The binder covers a largely greasy surface on CheW, a bacterial chemotaxis protein. Strands form the floor of this site, with a loop rich in proline on one side and a helical stretch on the other.

The target's sequence is: MTVDTITQTAHYLTFKIDEEYFTVNVHSVREILEYSKITKMPDAPPFMRGIINVRGSVIPVIDLRLKFGMEETIPKSSTRIIVMEIAREGKTLVIGSLADSVKEVIEIAPEQIEPPPEMGTRWKKDYILGVGKYQDEFIMLLDIKKLFSIDELTRINQPCTDEDDS

The starting minibinder, 65 residues long, is: SPSAVENFLALVDFYGPDSEDMKYFVRSFKVAIEKGFFREDQSEEDAEAEEAEVRRLIAEVEAAQ

A model of the two together, with the target as the first chain:
Amino acid sequence: MTVDTITQTAHYLTFKIDEEYFTVNVHSVREILEYSKITKMPDAPPFMRGIINVRGSVIPVIDLRLKFGMEETIPKSSTRIIVMEIAREGKTLVIGSLADSVKEVIEIAPEQIEPPPEMGTRWKKDYILGVGKYQDEFIMLLDIKKLFSIDELTRINQPCTDEDDS
Amino acid sequence: SPSAVENFLALVDFYGPDSEDMKYFVRSFKVAIEKGFFREDQSEEDAEAEEAEVRRLIAEVEAAQ
Repeated sequence: MTVDTITQTAHYLTFKIDEEYFTVNVHSVREILEYSKITKMPDAPPFMRGIINVRGSVIPVIDLRLKFGMEETIPKSSTRIIVMEIAREGKTLVIGSLADSVKEVIEIAPEQIEPPPEMGTRWKKDYILGVGKYQDEFIMLLDIKKLFSIDELTRINQPCTDEDDS
Repeated sequence: SPSAVENFLALVDFYGPDSEDMKYFVRSFKVAIEKGFFREDQSEEDAEAEEAEVRRLIAEVEAAQ
């Protein structure tokens, strides 16, 4: 289903989390911000980093390292906030994501996309649309609607030290 | 960018009013009001109206929790 829904060549923003390359359809990207102060709240959900003020809008920021079961992002000069839009039933949700760096926009044809490989229990496969290759690097195409949702199956597949709330 | 009201409603729709995520967002929007996020790039009258609407929506979500 995920790979089969990509039927046209499109442009994708590439970015890194740890050593891995990821992409999202550029139409989902509203803007890219340099890392700036994030207002952090106590008792945050596991993957939530905080909120930011963007021209009077309140935008929640997800730490994708935490979402992927890694230790939280330690900001560097390369750290970016990717502000994305999710359209659903006539509403548009705006959420930011921390990325270790943002790379280029690339064009990917459907023929260049393979189904996600088996990733064992560590990776949540339902937010991976497919795997492509660019300049000898494997790149993972993300489904942002699934990436930002909470799901019982997702919690089982998220590695953390030794807790499993399934 | 969508208004604070629009994004709050989208969060409610996406996460559900009873979710732990939505409880966090409610607290976050209260702090945003306190820090004056909504007073940038609009008149005092428009900011006050937006803050009042966000407070009203927060109360509705909390009553449903």

Its first helix lies across target L93 and reaches F148, its second runs over target M41, M48 and V58, and the following loop meets target N53. Nothing here comes from experiment: all structures and binding effects are computational predictions. Each design is made from the best one so far, the parent, and compared with it.

In the model, does A10L tighten or loosen the complex? It loosens it. Binder A10, in the first helix, sits against target L93, and with leucine there the binder cannot be placed with confidence. A methyl group may be all that fits where the helix lies so close to the strand.

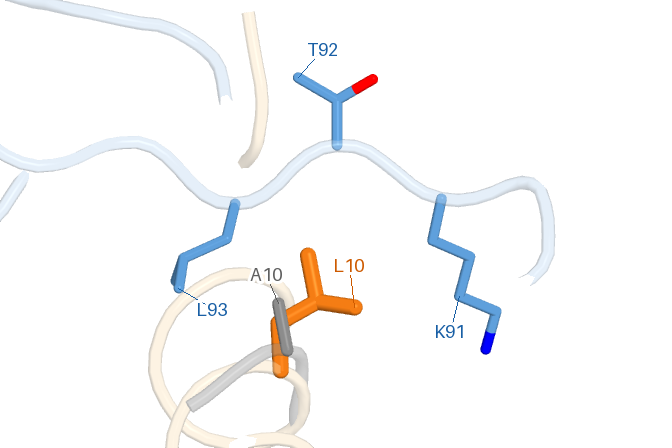
A10L near target K91, T92 and L93, with the old side chain gray, the new one orange and the target's residues blue. The close-ups each come from a single predicted structure, whose polar contacts are dashed; the text goes by what most predictions agree on, which may be fewer bonds.

Is V31F predicted to make a better, worse or equivalent binder? A worse one. Binder V31, in the second helix, touches target M41. Phenylalanine keeps that contact and adds T39 and P42, but binder R27 loses its hydrogen bond to the backbone of target P42. The added surface may not repay that loss.

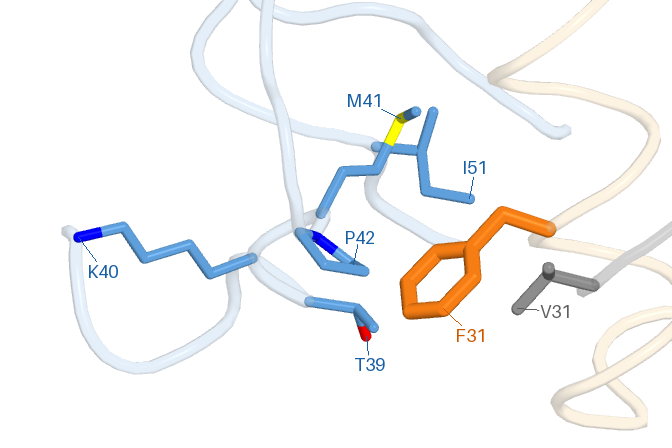
V31F beside target T39, M41 and P42.

Following A10V, how does predicted binding compare with the parent's? It is weaker, and the binder's position is again uncertain. Valine is smaller than leucine, yet it too does worse than alanine against target L93. That supports the idea of a tight space, and valine's branched side chain is also less comfortable in a helix.

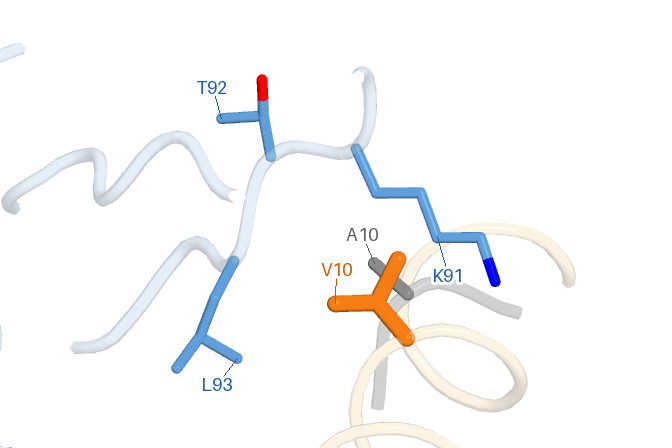
A10V near target K91, T92 and L93.

Would you expect L11R/F29W to improve on the parent? The prediction is a large step backward, with no reliable arrangement of the complex. In the parent, binder L11 rests against target P60 and L93, and F29 against target V58. Arginine brings charge to a greasy patch and tryptophan demands more room, so either could be responsible.

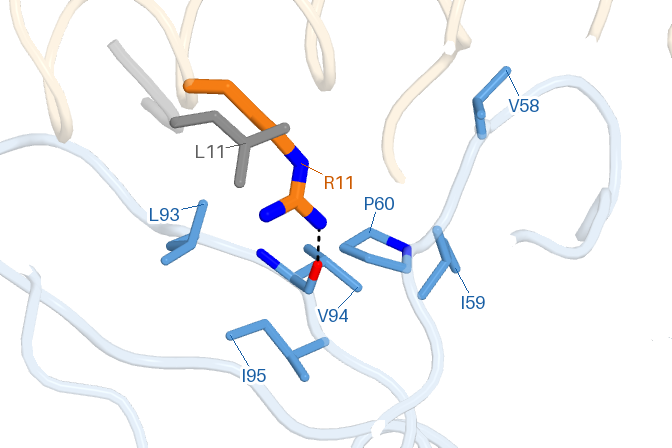
L11R among target V58, P60, L93 and I95.

Does V31T tighten or loosen the modelled complex? It loosens it. Threonine has valine's shape and still touches target M41, though its hydroxyl is a less natural partner for methionine. The bond from binder R27 to target P42 goes, as it does with phenylalanine, and binder F14 loses target F148 and S149. Valine may help seat the helix in a way neither replacement does.

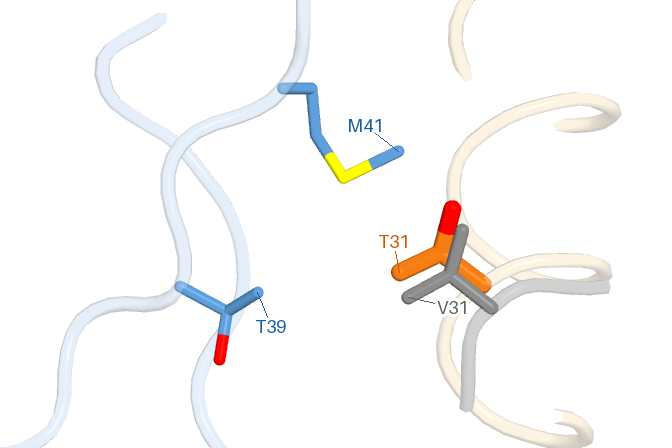
V31T beside target T39 and M41.

Is Y15V better, worse or equivalent in the prediction? Worse, and the model cannot settle on a placement. Binder Y15 reaches from the first helix to hydrogen bond with the backbone of target F148. Valine has neither the length nor the hydroxyl, which probably leaves this end of the interface less secure.

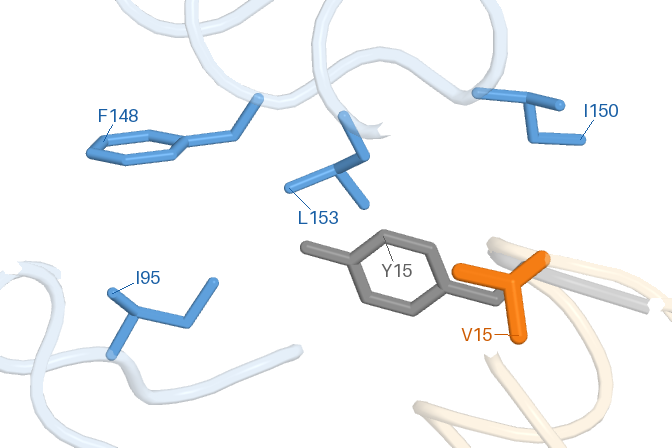
Y15V near target F148, I150 and L153.

After L11H/E40L, how does the binder compare with the parent? It is predicted to bind far worse, with no trustworthy pose. Histidine puts a polar ring where leucine meets target P60 and L93, while leucine at binder position 40 cannot make the glutamate's hydrogen bond to target N53. Both are plausible costs, and this design does not separate them.

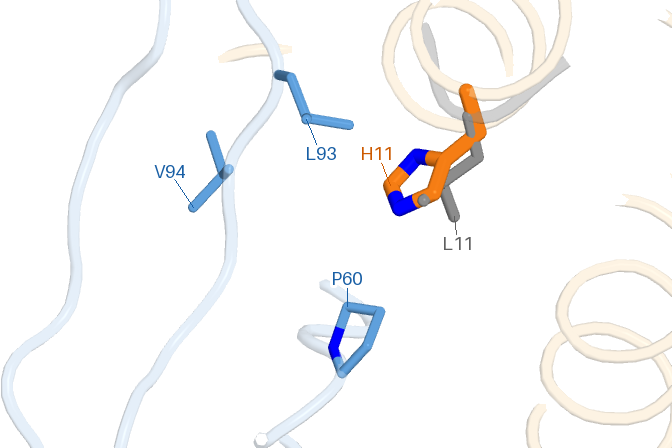
L11H beside target P60, L93 and V94.

Is P2I predicted to be an improvement? Yes. Binder P2, in the opening loop, touches target V94 and makes a backbone hydrogen bond to target S57. Isoleucine preserves both and also lies against target R30. It seems to cover more of the strand surface without disturbing the backbone. P2I is carried forward.

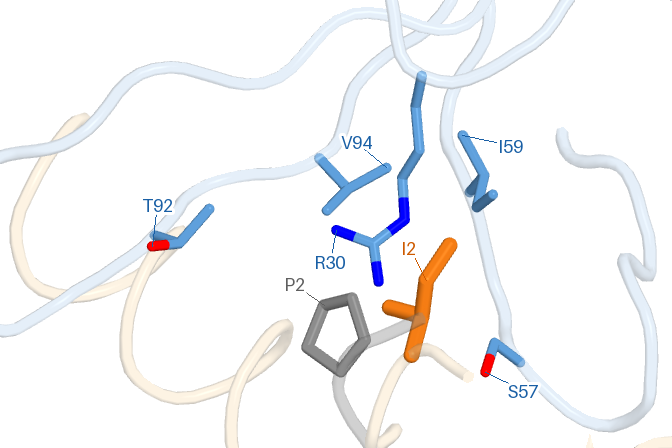
P2I among target R30, S57 and V94.

Does N7D/V31Y tighten or loosen the computed complex? It loosens it greatly, leaving the binding mode in doubt. Binder N7 hydrogen bonds to the backbone of target V58 and V94. Asparagine can both donate and accept such bonds, whereas charged aspartate only accepts. Tyrosine also replaces the valine next to target M41, where other substitutes have fared poorly, so N7D cannot be blamed alone.

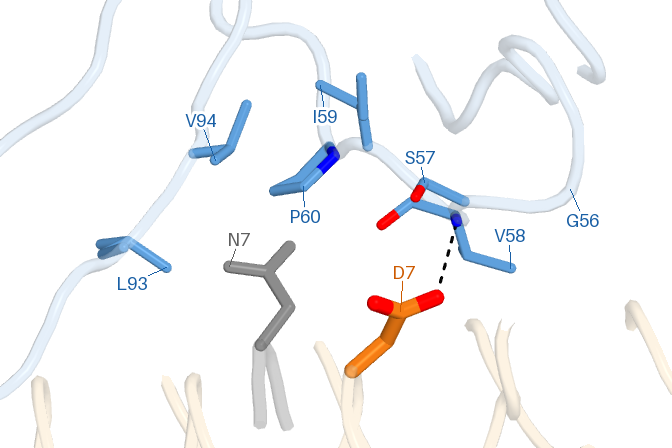
N7D near target V58 and V94.

Is D21M a better, worse or equivalent binder in the model? A better one. Binder D21, early in the second helix, holds a negative charge against nonpolar target P45 and I150. Methionine instead reaches target F47 and L153. A flexible, greasy side chain probably suits this patch better, and it avoids stripping water from a charge. D21M joins the parent.

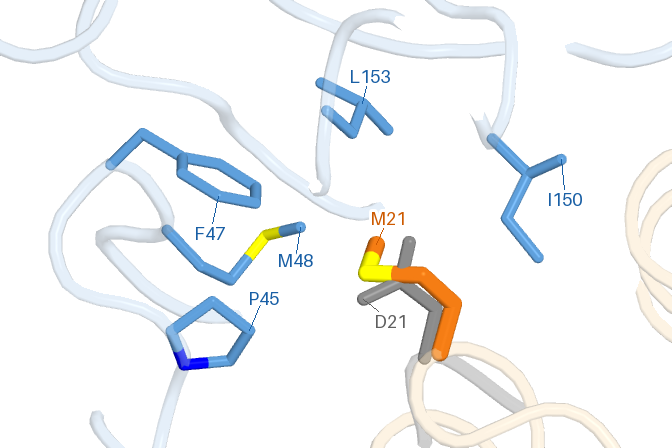
D21M among target P45, F47, I150 and L153.

Following L11F/S28A, how does predicted binding compare? It is weaker. Binder L11 touches target L93 in this parent, and phenylalanine extends that to P60 and I95. Binder S28 touches target M41 and I51, while alanine keeps only M41, and binder V31 loses its contact with that methionine. The ring gains neighbours, but the pair as a whole loses ground.

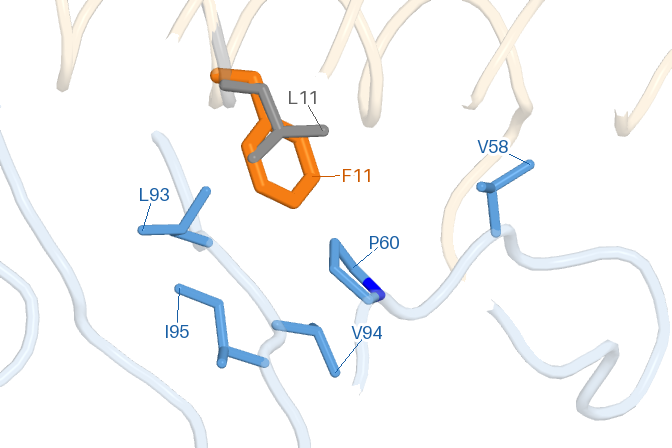
L11F among target P60, L93 and I95.

Is S28A by itself expected to improve on the parent? No, the two are roughly equal, and serine stays. The same contacts disappear, between binder position 28 and target I51 and between binder V31 and target M41, at little apparent cost. This points to L11F as the likely liability in the previous design, perhaps because the ring fits less well than leucine.

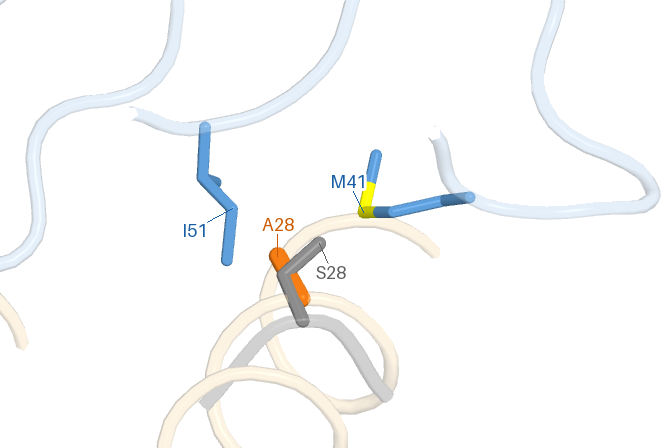
S28A beside target M41 and I51.

In the model, does F14E tighten or loosen the complex? It loosens it. Binder F14 nestles among target I86, L93, K145, F148 and S149. Glutamate keeps only L93 of these and forms a salt bridge with target R88, while binder D13 loses its own bridge to that arginine. The design seems to trade one salt bridge for another and give up a well-filled pocket.

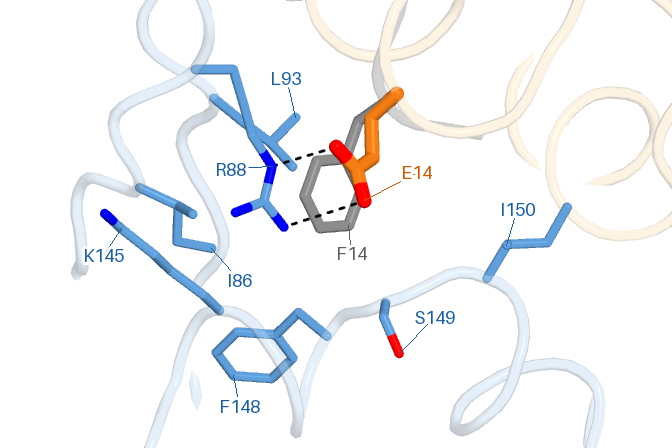
F14E among target I86, R88, L93 and F148.

Is F38L predicted to be better, worse or equivalent? Better. Binder F38, in the loop after the second helix, leans on target V58, whereas leucine only grazes G56 and V58. Binder I2 also loses target R30 and T92, and binder F14 loses target K145. The contacts do not explain the gain, but F38L is kept.

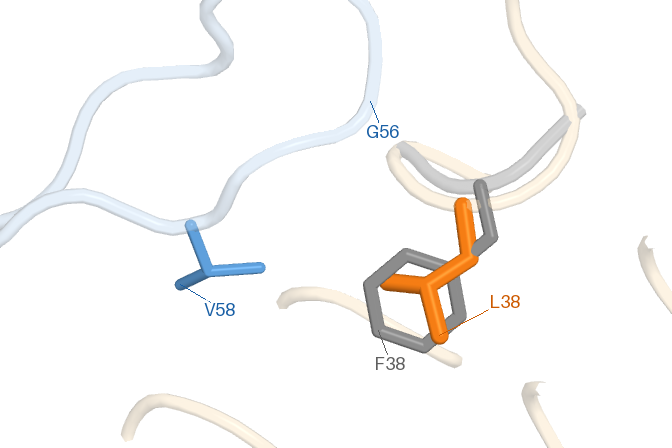
F38L near target G56 and V58.

With S3T, how does the binder compare with the parent? It is predicted to bind comparably, so the change is dropped. Serine and threonine at this spot in the binder's opening loop both just brush target S57, and the extra methyl group appears to have little to do.

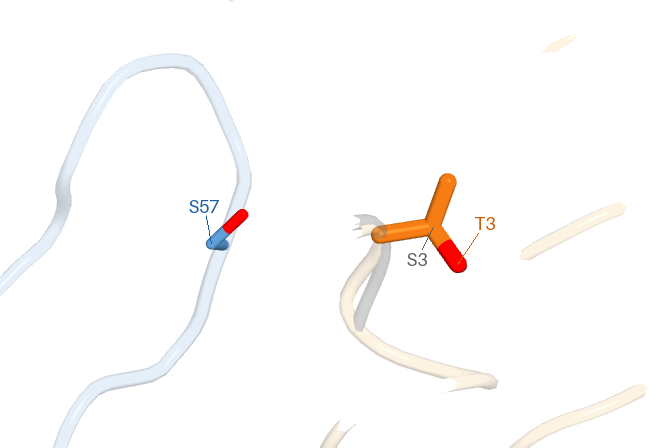
S3T near target S57.

Does L38S/D41P come out as a predicted improvement? No, it is a large step backward. Binder L38 lightly touches target G56 and V58, and serine skims N53 and G56 instead. Proline at binder position 41 makes firmer contact with target R55 than aspartate does. Elsewhere, despite some new contacts, binder F14, Y24 and F37 lose target I86, M41 and I51 respectively. An altered loop may shift the whole binder, though the share of each change is unknown.

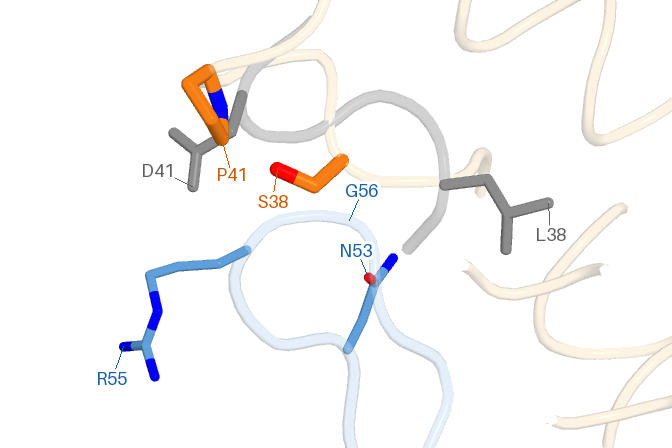
L38S/D41P near target N53, R55 and G56, with the old binder laid onto the new pose.

Does E40D/V54L tighten or loosen the modelled complex? It tightens it. Binder E40 hydrogen bonds to target N53, while the shorter aspartate lies against target R55, where a negative charge is plausibly welcome. Binder A4 also gains contact with target V58. Position 54, in the binder's third helix, has no lasting contact with the target before or after, so any effect there is probably through the fold. Neither change is tested alone, and both are carried forward.

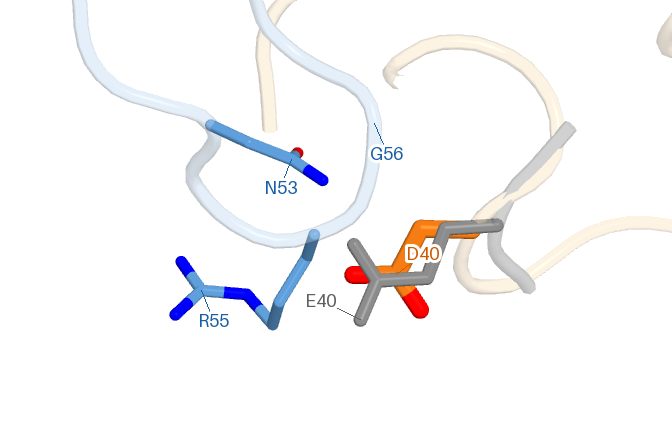
E40D near target N53, R55 and G56.

Is F37Y better, worse or equivalent in predicted binding? Equivalent, and phenylalanine stays. Both rings in this binder loop lie against target I51, I52, N53 and V58. Tyrosine adds a hydrogen bond to target T39, and binder I2 regains target R30. The new bond may do no more than replace those the hydroxyl would make with water.

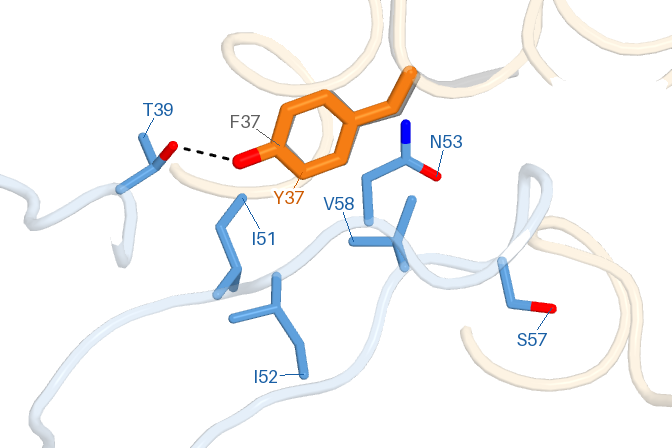
F37Y among target T39, I51, N53 and V58.

The best design overall carries P2I/D21M/F38L/E40D/V54L. It is predicted to bind far better than the starting binder, and its interface is modelled with confidence.

Its sequence is: SISAVENFLALVDFYGPDSEMMKYFVRSFKVAIEKGFLRDDQSEEDAEAEEAELRRLIAEVEAAQ

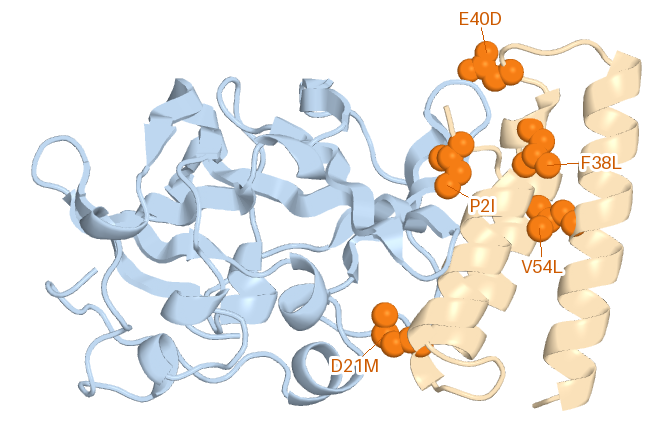
The final complex, with the target pale blue, the binder pale orange and the side chains that differ from the start shown as orange spheres.

So what does this target want from a binder? The predictions favor a closely fitted, nonpolar first helix over target L93 and P60, with alanine at binder position 10, leucine at 11 and phenylalanine at 14. Polar groups tie this helix down, with N7 and Y15 bonding to the target's backbone and D13 pairing with target R88. Along the second helix, Y24, F25 and F29 cover target M41, M48 and V58, valine is preferred at 31, and position 28 accepts serine or alanine.

At the edges, the models favor isoleucine at binder position 2 against target V94, methionine at 21 towards target F47 and L153, either tested aromatic at 37, and leucine at 38. Aspartate at 40, beside target R55, is favored in company with leucine at 54. They argue against enlarging position 10, replacing the ring at 14 with a charge, shortening Y15, and making position 31 bulky or polar. Changes made in pairs also counsel caution about replacing N7 or L11, or putting serine and proline into the loop. An added contact is no guarantee of better predicted binding, especially when it costs one the binder already has.